User: The target is the flagellar assembly factor FliW from Bacillales, and the binder is a 66-residue minibinder.
Target sequence: MTADHVHQEKANLTIAPIYSFPKGLPGFDQLKEFLLQEHNEVFSLLSAVDQPEISFITVNPFDFIPDYEFSLPDDTMLDIEVNNREQVAVRCIVTWHSEREKITINLLAPLIFNVESFKAKQIVLQNTIYTTKHPLWSSSEAVEEGGDS
Starting binder sequence: QKIHIRPRRRSYRRIRNMKIKEILSKLIDLLIYIIEKAEKNGGGNEEVIEFLRKIVIEFEKELKKQ

Predicted structure:
Amino acid sequence: MTADHVHQEKANLTIAPIYSFPKGLPGFDQLKEFLLQEHNEVFSLLSAVDQPEISFITVNPFDFIPDYEFSLPDDTMLDIEVNNREQVAVRCIVTWHSEREKITINLLAPLIFNVESFKAKQIVLQNTIYTTKHPLWSSSEAVEEGGDS
Amino acid sequence: QKIHIRPRRRSYRRIRNMKIKEILSKLIDLLIYIIEKAEKNGGGNEEVIEFLRKIVIEFEKELKKQ
Repeated sequence: MTADHVHQEKANLTIAPIYSFPKGLPGFDQLKEFLLQEHNEVFSLLSAVDQPEISFITVNPFDFIPDYEFSLPDDTMLDIEVNNREQVAVRCIVTWHSEREKITINLLAPLIFNVESFKAKQIVLQNTIYTTKHPLWSSSEAVEEGGDS
Repeated sequence: QKIHIRPRRRSYRRIRNMKIKEILSKLIDLLIYIIEKAEKNGGGNEEVIEFLRKIVIEFEKELKKQ
């Protein structure tokens, strides 16, 4: 066995995908490349390659809102070269707060990733009920369900 | 041709059923990772790092409540 097999295995372990955002992120228009690092099964960190201190905690919105849905705009499909549903991964940015109950998910402006082209875009949903401030937790229901026991 | 984004199958529900304490623990781990990475690089914003440390402390206290 050769060193080539070891090198390939190391490369696979160190590869986290870098996505090109052709339009940047709102507020960070000149930052075009972001690294998406899965940290655990809930959270991934999206960080700018050129300025790693610019980073965002993201979640899969379907883990928290099972009815979350929307249509991809045509311009988005063109910008990131989406041709079918299987190319698409979705994440939403989490907004911090020192009080756990006030941590929110931005459901209004999801991040759309094409896992084949490695292009991505943040879009703003139109004509939707979704907001930028959806609570990460539904703490009141969990407490009430525990009270029955 | 239209592409509509929606949940594909029930496997996503497994994370949704995860208890608040488990999600909070995973968030704490990520915050600690962010703090440590910023400290090793030497270029991290000290004000942001201090803020994150305070958040970690508060969340750890909440995790320990019965």

Advisor: Every structure and every effect discussed here is computed by a structure prediction model, and none has been confirmed by experiment.

User: The first mutant is I15V. I15 sits in the binder's long N-terminal loop, against V42 and D63 of the target. In the model, does the replacement tighten or loosen the complex?

Advisor: It is predicted to tighten it, so V15 is carried forward. V15 keeps both contacts and adds the target's E41 and F64. The smaller hydrophobic side chain probably fits this spot better.

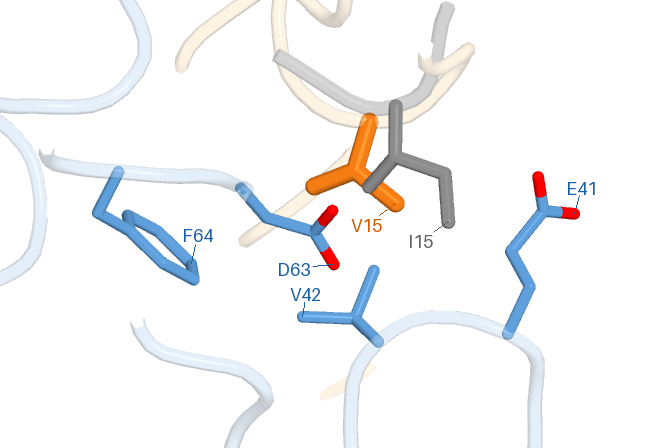
Close-up of I15V, with the old side chain in gray, the new one in orange and target residues E41, V42, D63 and F64 in blue. Dashes in these pictures mark polar contacts in a single prediction; the text goes by what most predictions agree on, which may be fewer bonds.

User: Next is K2I, near the start of the same loop. K2 has no lasting contact with the target. What's the verdict?

Advisor: Neutral: predicted binding is unchanged, and the best design so far keeps K2. I2 only grazes the target's S71, probably too little to matter.

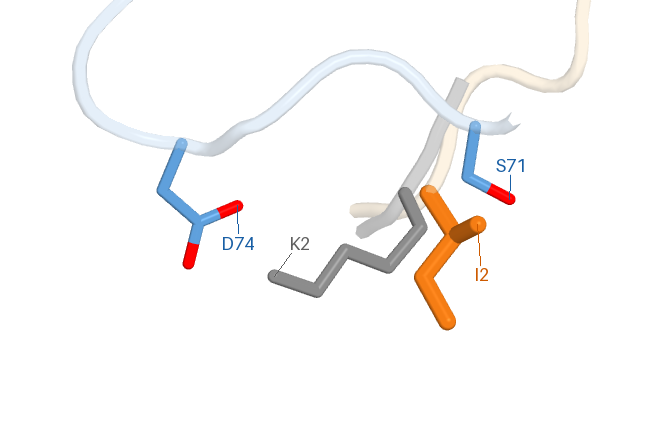
Close-up of K2I, with target residues S71 and D74.

User: Now E62Q, on the binder's second helix. E62 lies against the target's R100 and forms a salt bridge with it. Is this mutant worth synthesizing if I want tighter binding?

Advisor: Probably not, since the predicted binding looks the same; E62 stays. Q62 gives up the charge pairing but still hydrogen-bonds to R100, which may be enough to compensate.

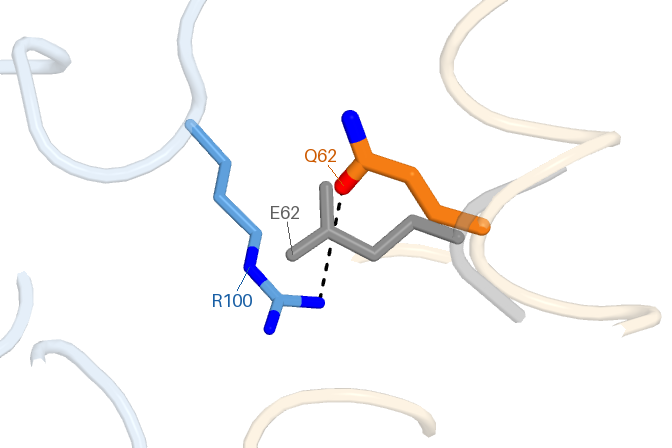
Close-up of E62Q, with target residue R100.

User: The next mutant pairs Y12A with K26R. Y12, in the loop, touches nothing steadily. K26, on the first helix, lies along N40, E41, V42 and F43 of the target, with a backbone hydrogen bond to N40 and a salt bridge to E41. Is the pair worse than the best design so far?

Advisor: No, it is predicted to be equivalent, and neither replacement is adopted. R26 keeps the hydrogen bond and the salt bridge, as expected when one positive side chain replaces another. A12 makes no contact, like Y12 before it.

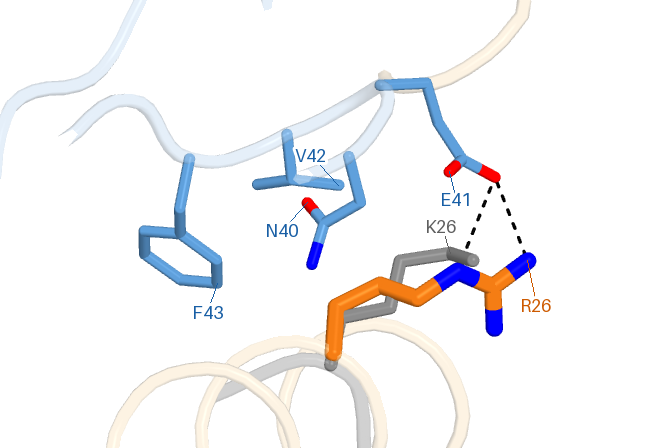
Close-up of K26R, with target residues N40, E41, V42 and F43.

User: Four replacements come together next: P7L, Y12H, V15E and E62I. P7 rests on the target's F62, Y12 is free, V15 has the contacts it gained earlier, and E62 pairs with R100. True or false: this mutant would cost the binder some of its binding?

Advisor: True, and the predicted loss is large, so all four are dropped. L7 holds F62 and adds P66, and H12 touches nothing. E15 loses every contact V15 had, while I62 still touches R100 but has no salt bridge. A negative charge at 15, near the target's acidic E41 and D63, is a plausible culprit, but the four changes can't be separated.

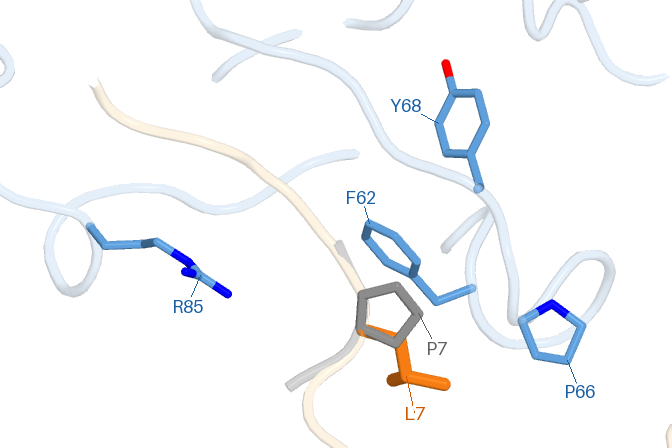
Close-up of P7L, with target residues F62, P66, Y68 and R85.

User: Then Q1N, I5L, K26L and L30I. Q1 grazes D74 and M77 of the target. I5 pairs backbone to backbone with F70 and sits on F62, F70 and V88. K26 is as before, and L30, on the first helix, covers H39, F43 and I57. Does this mutant tighten or loosen the complex?

Advisor: It is predicted to loosen it, and the best design so far stands. L5 and I30 keep their predecessors' contacts and N1 has none, but L26 loses both the hydrogen bond to N40 and the salt bridge to E41. That loss may contribute, though the whole binder also shifts on the target and no single change is isolated.

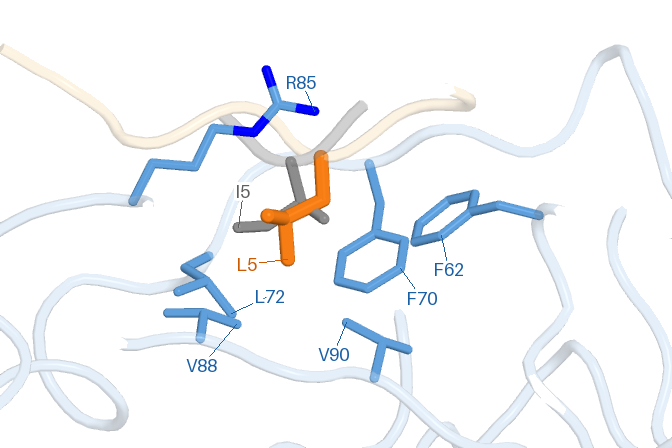
Close-up of I5L, with target residues F62, F70, L72, R85, V88 and V90.

User: What's the verdict on L27V with F51K? L27, on the first helix, sits on the target's F43; F51, on the second, brushes W96.

Advisor: Unfavourable, with much weaker predicted binding; both are rejected. V27 touches F43 and W96, but K51 touches nothing, and the neighbouring binder residues I23 and L52 lose F43 and W96 respectively. Trading an aromatic ring for a charge beside a tryptophan may hurt, but the pair leaves the blame shared.

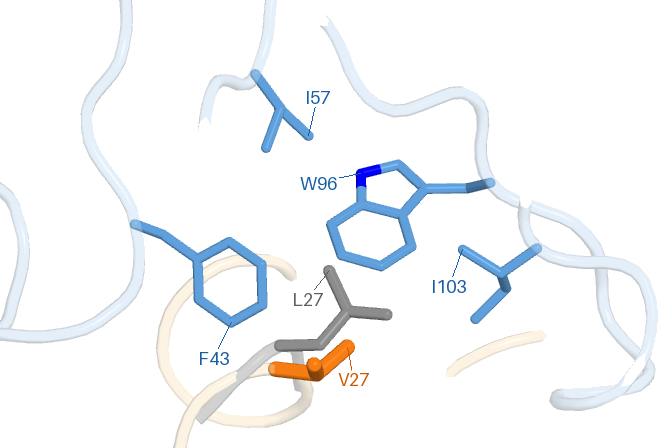
Close-up of L27V, with target residues F43, I57, W96 and I103.

User: Here is Q1N by itself, at the loop's first residue, where Q1 only grazes D74 and M77. Is it worth synthesizing for tighter binding?

Advisor: Probably not; the prediction is unchanged and Q1 stays. N1 loses even those light touches, which suggests they contributed little. It also makes Q1N an unlikely sole cause of the earlier four-change loss.

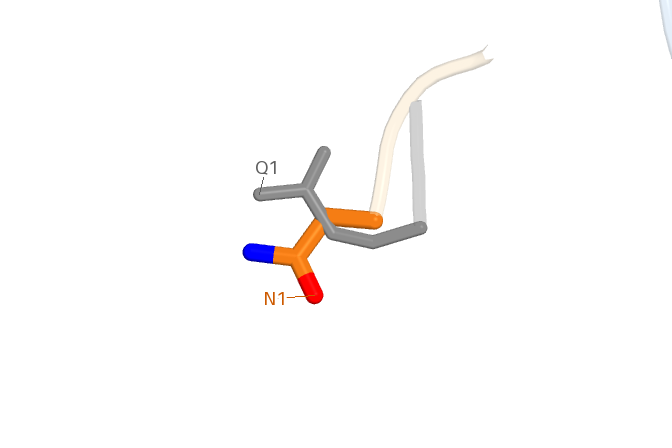
Close-up of Q1N, with no target residue close enough to be drawn.

User: Next: I3L, R10Q, L30E and E62F. I3 pairs backbone to backbone with the target's L72 and covers M77, N84 and R85. R10 is free, L30 covers H39, F43 and I57, and E62 pairs with R100. Is this mutant worse than the best design so far?

Advisor: Yes, it is predicted to be far worse, and nothing is kept. The model no longer settles on a trustworthy placement, so new contacts can't be read. Putting a charged glutamate where L30 met hydrophobic residues is an obvious suspect, but not a proven one.

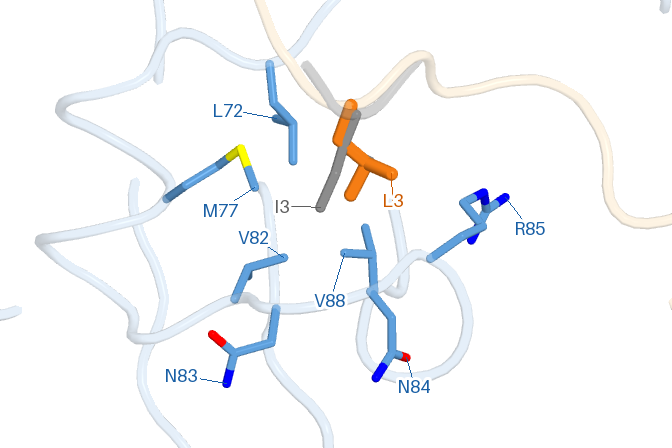
Close-up of I3L, with target residues L72, M77, V82, N83, N84, R85 and V88.

User: Now L24A, K26V, L27F and F51N. In the first helix, L24 touches the target's R100, K26 holds N40 and E41, and L27 sits on F43; in the second, F51 brushes W96. True or false: this costs binding?

Advisor: True, by a wide margin in the prediction, so the best design so far is untouched. Again the binder's placement is too uncertain to interpret. K26V does remove the positive charge facing E41, which may be part of the problem.

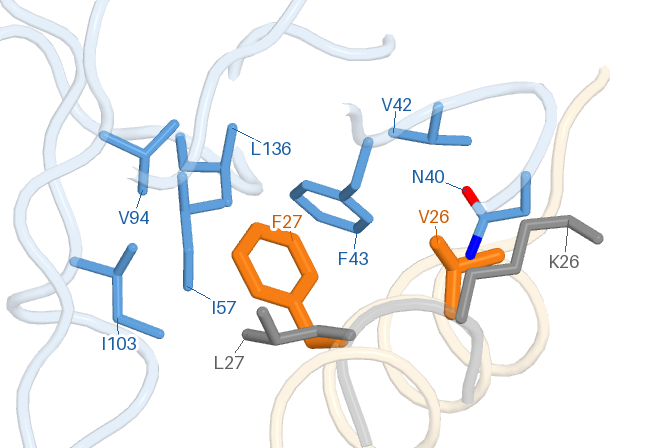
Close-up of K26V and L27F, laid onto the earlier design's pose, with target residues N40, V42, F43, I57, V94, I103 and L136.

User: Next come R6T, R13K, I23W and L24T. In the loop, R6 has a backbone hydrogen bond to the target's R85, and R13 a salt bridge to D63. On the first helix, I23 sits on F43 and L24 on R100. Tighter or looser?

Advisor: Much looser, according to the model, and all four are discarded. T6 makes only light touches and K13 loses the salt bridge, yet W23 gains F64 and W137, and T24 hydrogen-bonds to R100. The contacts don't single out a cause.

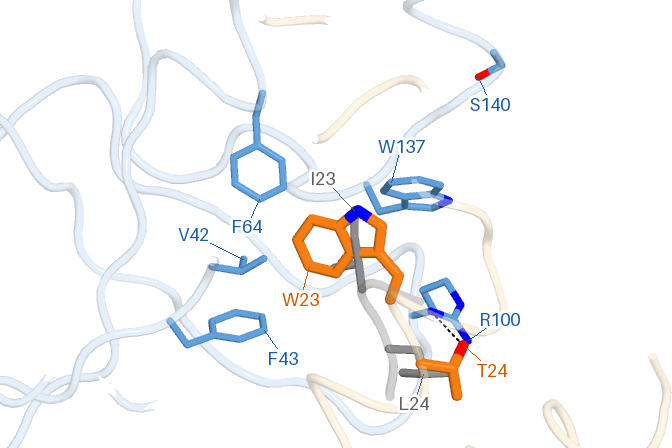
Close-up of I23W and L24T, with target residues V42, F43, F64, R100, W137 and S140.

User: What's the verdict on R8P with L52I? R8, in the loop, has a salt bridge to the target's E86; L52, on the second helix, sits on W96.

Advisor: Neutral: predicted binding holds level, and R8 and L52 remain. P8 swaps the salt bridge for contact with F62, perhaps an even trade. I52 still covers W96, as a similar hydrophobic side chain should.

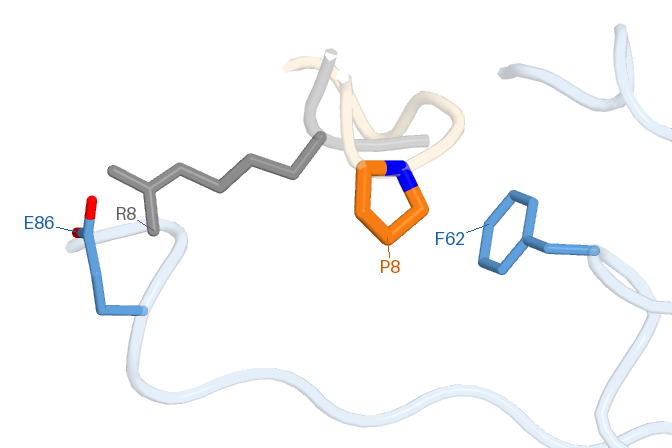
Close-up of R8P, with target residues F62 and E86.

User: And R10Q with F51Y? R10 contacts nothing steadily, and F51 brushes W96. Is this mutant worth making for tighter binding?

Advisor: Probably not, because no change is predicted; the originals stay. Neither Q10 nor Y51 has a steady contact. Little was touching the target at either position, so little was there to lose.

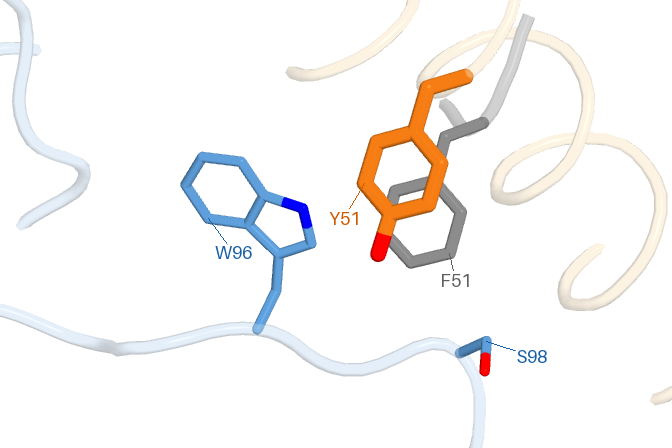
Close-up of F51Y, with target residues W96 and S98.

User: R16D is a single replacement in the loop. R16 hydrogen-bonds to the backbone of the target's F62 and lies against D63 and P66. Is the mutant worse than the best design so far?

Advisor: Yes, it is predicted to be worse, so R16 stays. D16 only grazes D63, and the nearby salt bridges from the binder's R13 and R14 disappear too. With nothing else changed, the loss belongs to this replacement, probably because it sets a negative charge beside an acidic residue.

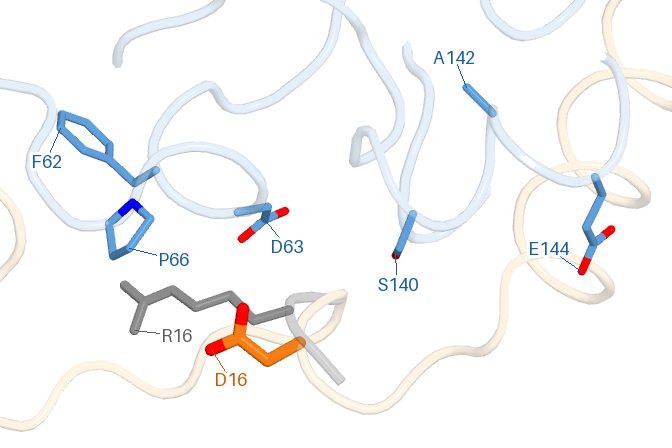
Close-up of R16D, with target residues F62, D63, P66, S140, A142 and E144.

User: True or false: K2Y, at that contact-free loop position, would cost the binder some binding?

Advisor: False; predicted binding is retained, though not improved, and K2 stays. Y2 finds no steady contact either, so position 2 again looks permissive.

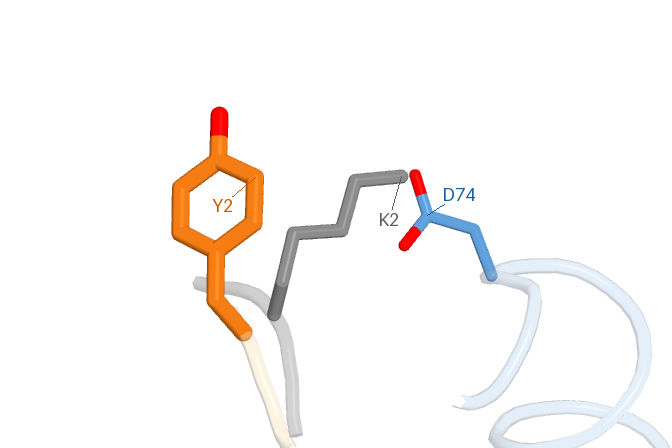
Close-up of K2Y, with target residue D74.

User: Next are K2A, I20L, K26R and D29I. K2 is free. On the first helix, I20 sits on the target's W137, K26 holds N40 and E41, and D29 grazes H39. Does the mutant tighten or loosen the complex?

Advisor: It is predicted to loosen it, and none of the four is kept. L20 gains R100 and E141, A2 and I29 touch nothing, and R26 keeps its salt bridge but loses the hydrogen bond to N40. K26R looked harmless alongside Y12A, so the cause remains open.

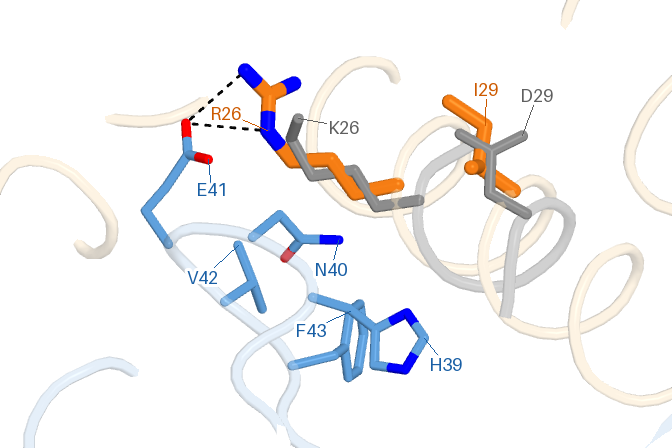
Close-up of K26R and D29I, with target residues H39, N40, E41, V42 and F43.

User: What's the verdict on K2I, D29S, E58D and Q66M together? D29 grazes H39, while K2, E58 on the second helix and Q66 at the C-terminal end have no steady contact.

Advisor: Favourable: binding is predicted to improve, and all four join the best design so far. S29 hydrogen-bonds to the target's H39, M66 rests on R100, I2 brushes S71, and D58 touches nothing. K2I was neutral alone, so the gain may come from S29 or M66, but the set doesn't separate them.

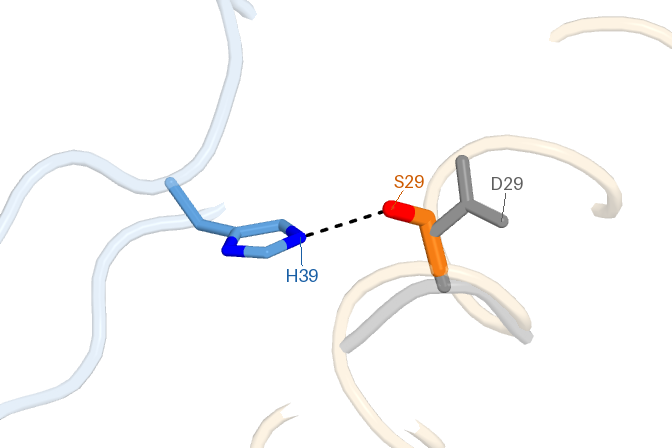
Close-up of D29S, with target residue H39.

User: Now I5S with F59L. I5 pairs with the target's F70 through its backbone and covers F62, F70, L72, R85 and V88. F59, on the second helix, touches S98, R100 and I103. Worth synthesizing?

Advisor: Probably not for tighter binding, which is predicted to stay level; neither is adopted. S5 keeps only F62, and L59 only S98. The binder's I3 takes over the backbone pairing with F70, and Q1 pairs with L72, which may offset the losses.

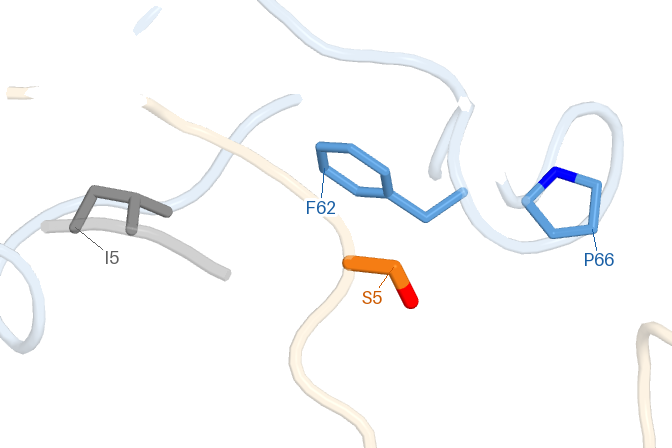
Close-up of I5S, the old binder laid onto the new pose, with target residues F62 and P66.

User: F59L comes back, this time with R6P. R6 has a backbone hydrogen bond to R85, and F59 has the contacts just described. Is this mutant worse than the best design so far?

Advisor: No, it is predicted to be better, and both replacements are kept. P6 rests on R85, the binder's H4 takes over the backbone hydrogen bond there, and I3 gains V82 and N83. L59 again keeps only S98. Removing a positive side chain near the target's own arginine may help, but the pair doesn't isolate it.

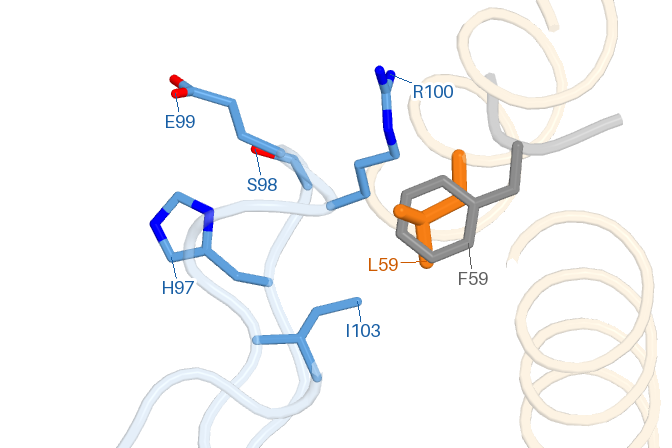
Close-up of F59L, with target residues H97, S98, E99, R100 and I103.

User: Which design comes out on top, and how far is it from the start?

Advisor: This one, predicted to be far better than the start. It carries K2I, R6P, I15V, D29S, E58D, F59L and Q66M.
Final binder sequence: QIIHIPPRRRSYRRVRNMKIKEILSKLISLLIYIIEKAEKNGGGNEEVIEFLRKIVIDLEKELKKM

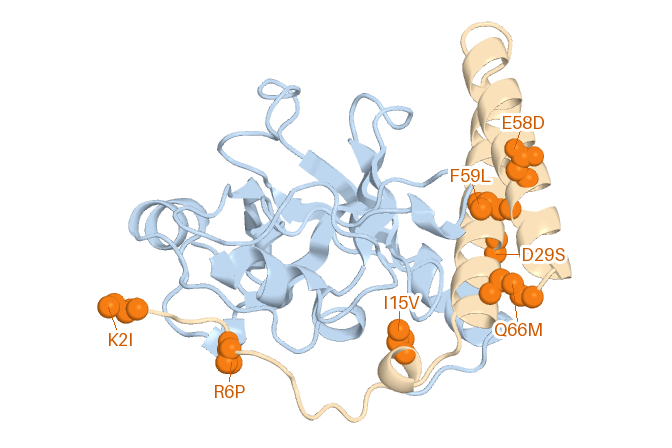
The whole final complex, with the target in pale blue, the binder in pale orange and the side chains that differ from the start as orange spheres.

User: So what does this target want from a binder?

Advisor: The predictions favor three things. First, a loop that pairs along the target's F70 and L72 through backbone hydrogen bonds, as I3 and I5 do. The side chain at 5 seems negotiable, since serine held level alongside F59L.

Second, positive charge facing the acidic E41 and D63. R16 has the clearest support, because aspartate alone weakened the prediction. K26 pairs with E41, and arginine can stand in, though it also appeared in one weaker group. R13 and R14 make similar salt bridges, but level or better mutants sometimes lost them. Between these charges, position 15 favors a compact hydrophobic valine; glutamate there appeared only in a much weaker group.

Third, a hydrophobic face on the first helix. I23, L27 and L30 cover F43, with L30 also reaching I57. Every group that altered them was predicted to be weaker, but always with other changes present, so keeping them is the cautious choice. On the second helix, L52 covers W96, and isoleucine seems to serve there too.

At the edges, position 62 can use glutamate or glutamine to engage R100. S29 beside H39 and M66 beside R100 are promising but untested alone. Positions 1, 2 and 10 look tolerant, so they offer little leverage. Above all, avoid negative charge beside E41 and D63, and be wary of charged or polar replacements where the helices meet F43 and W96.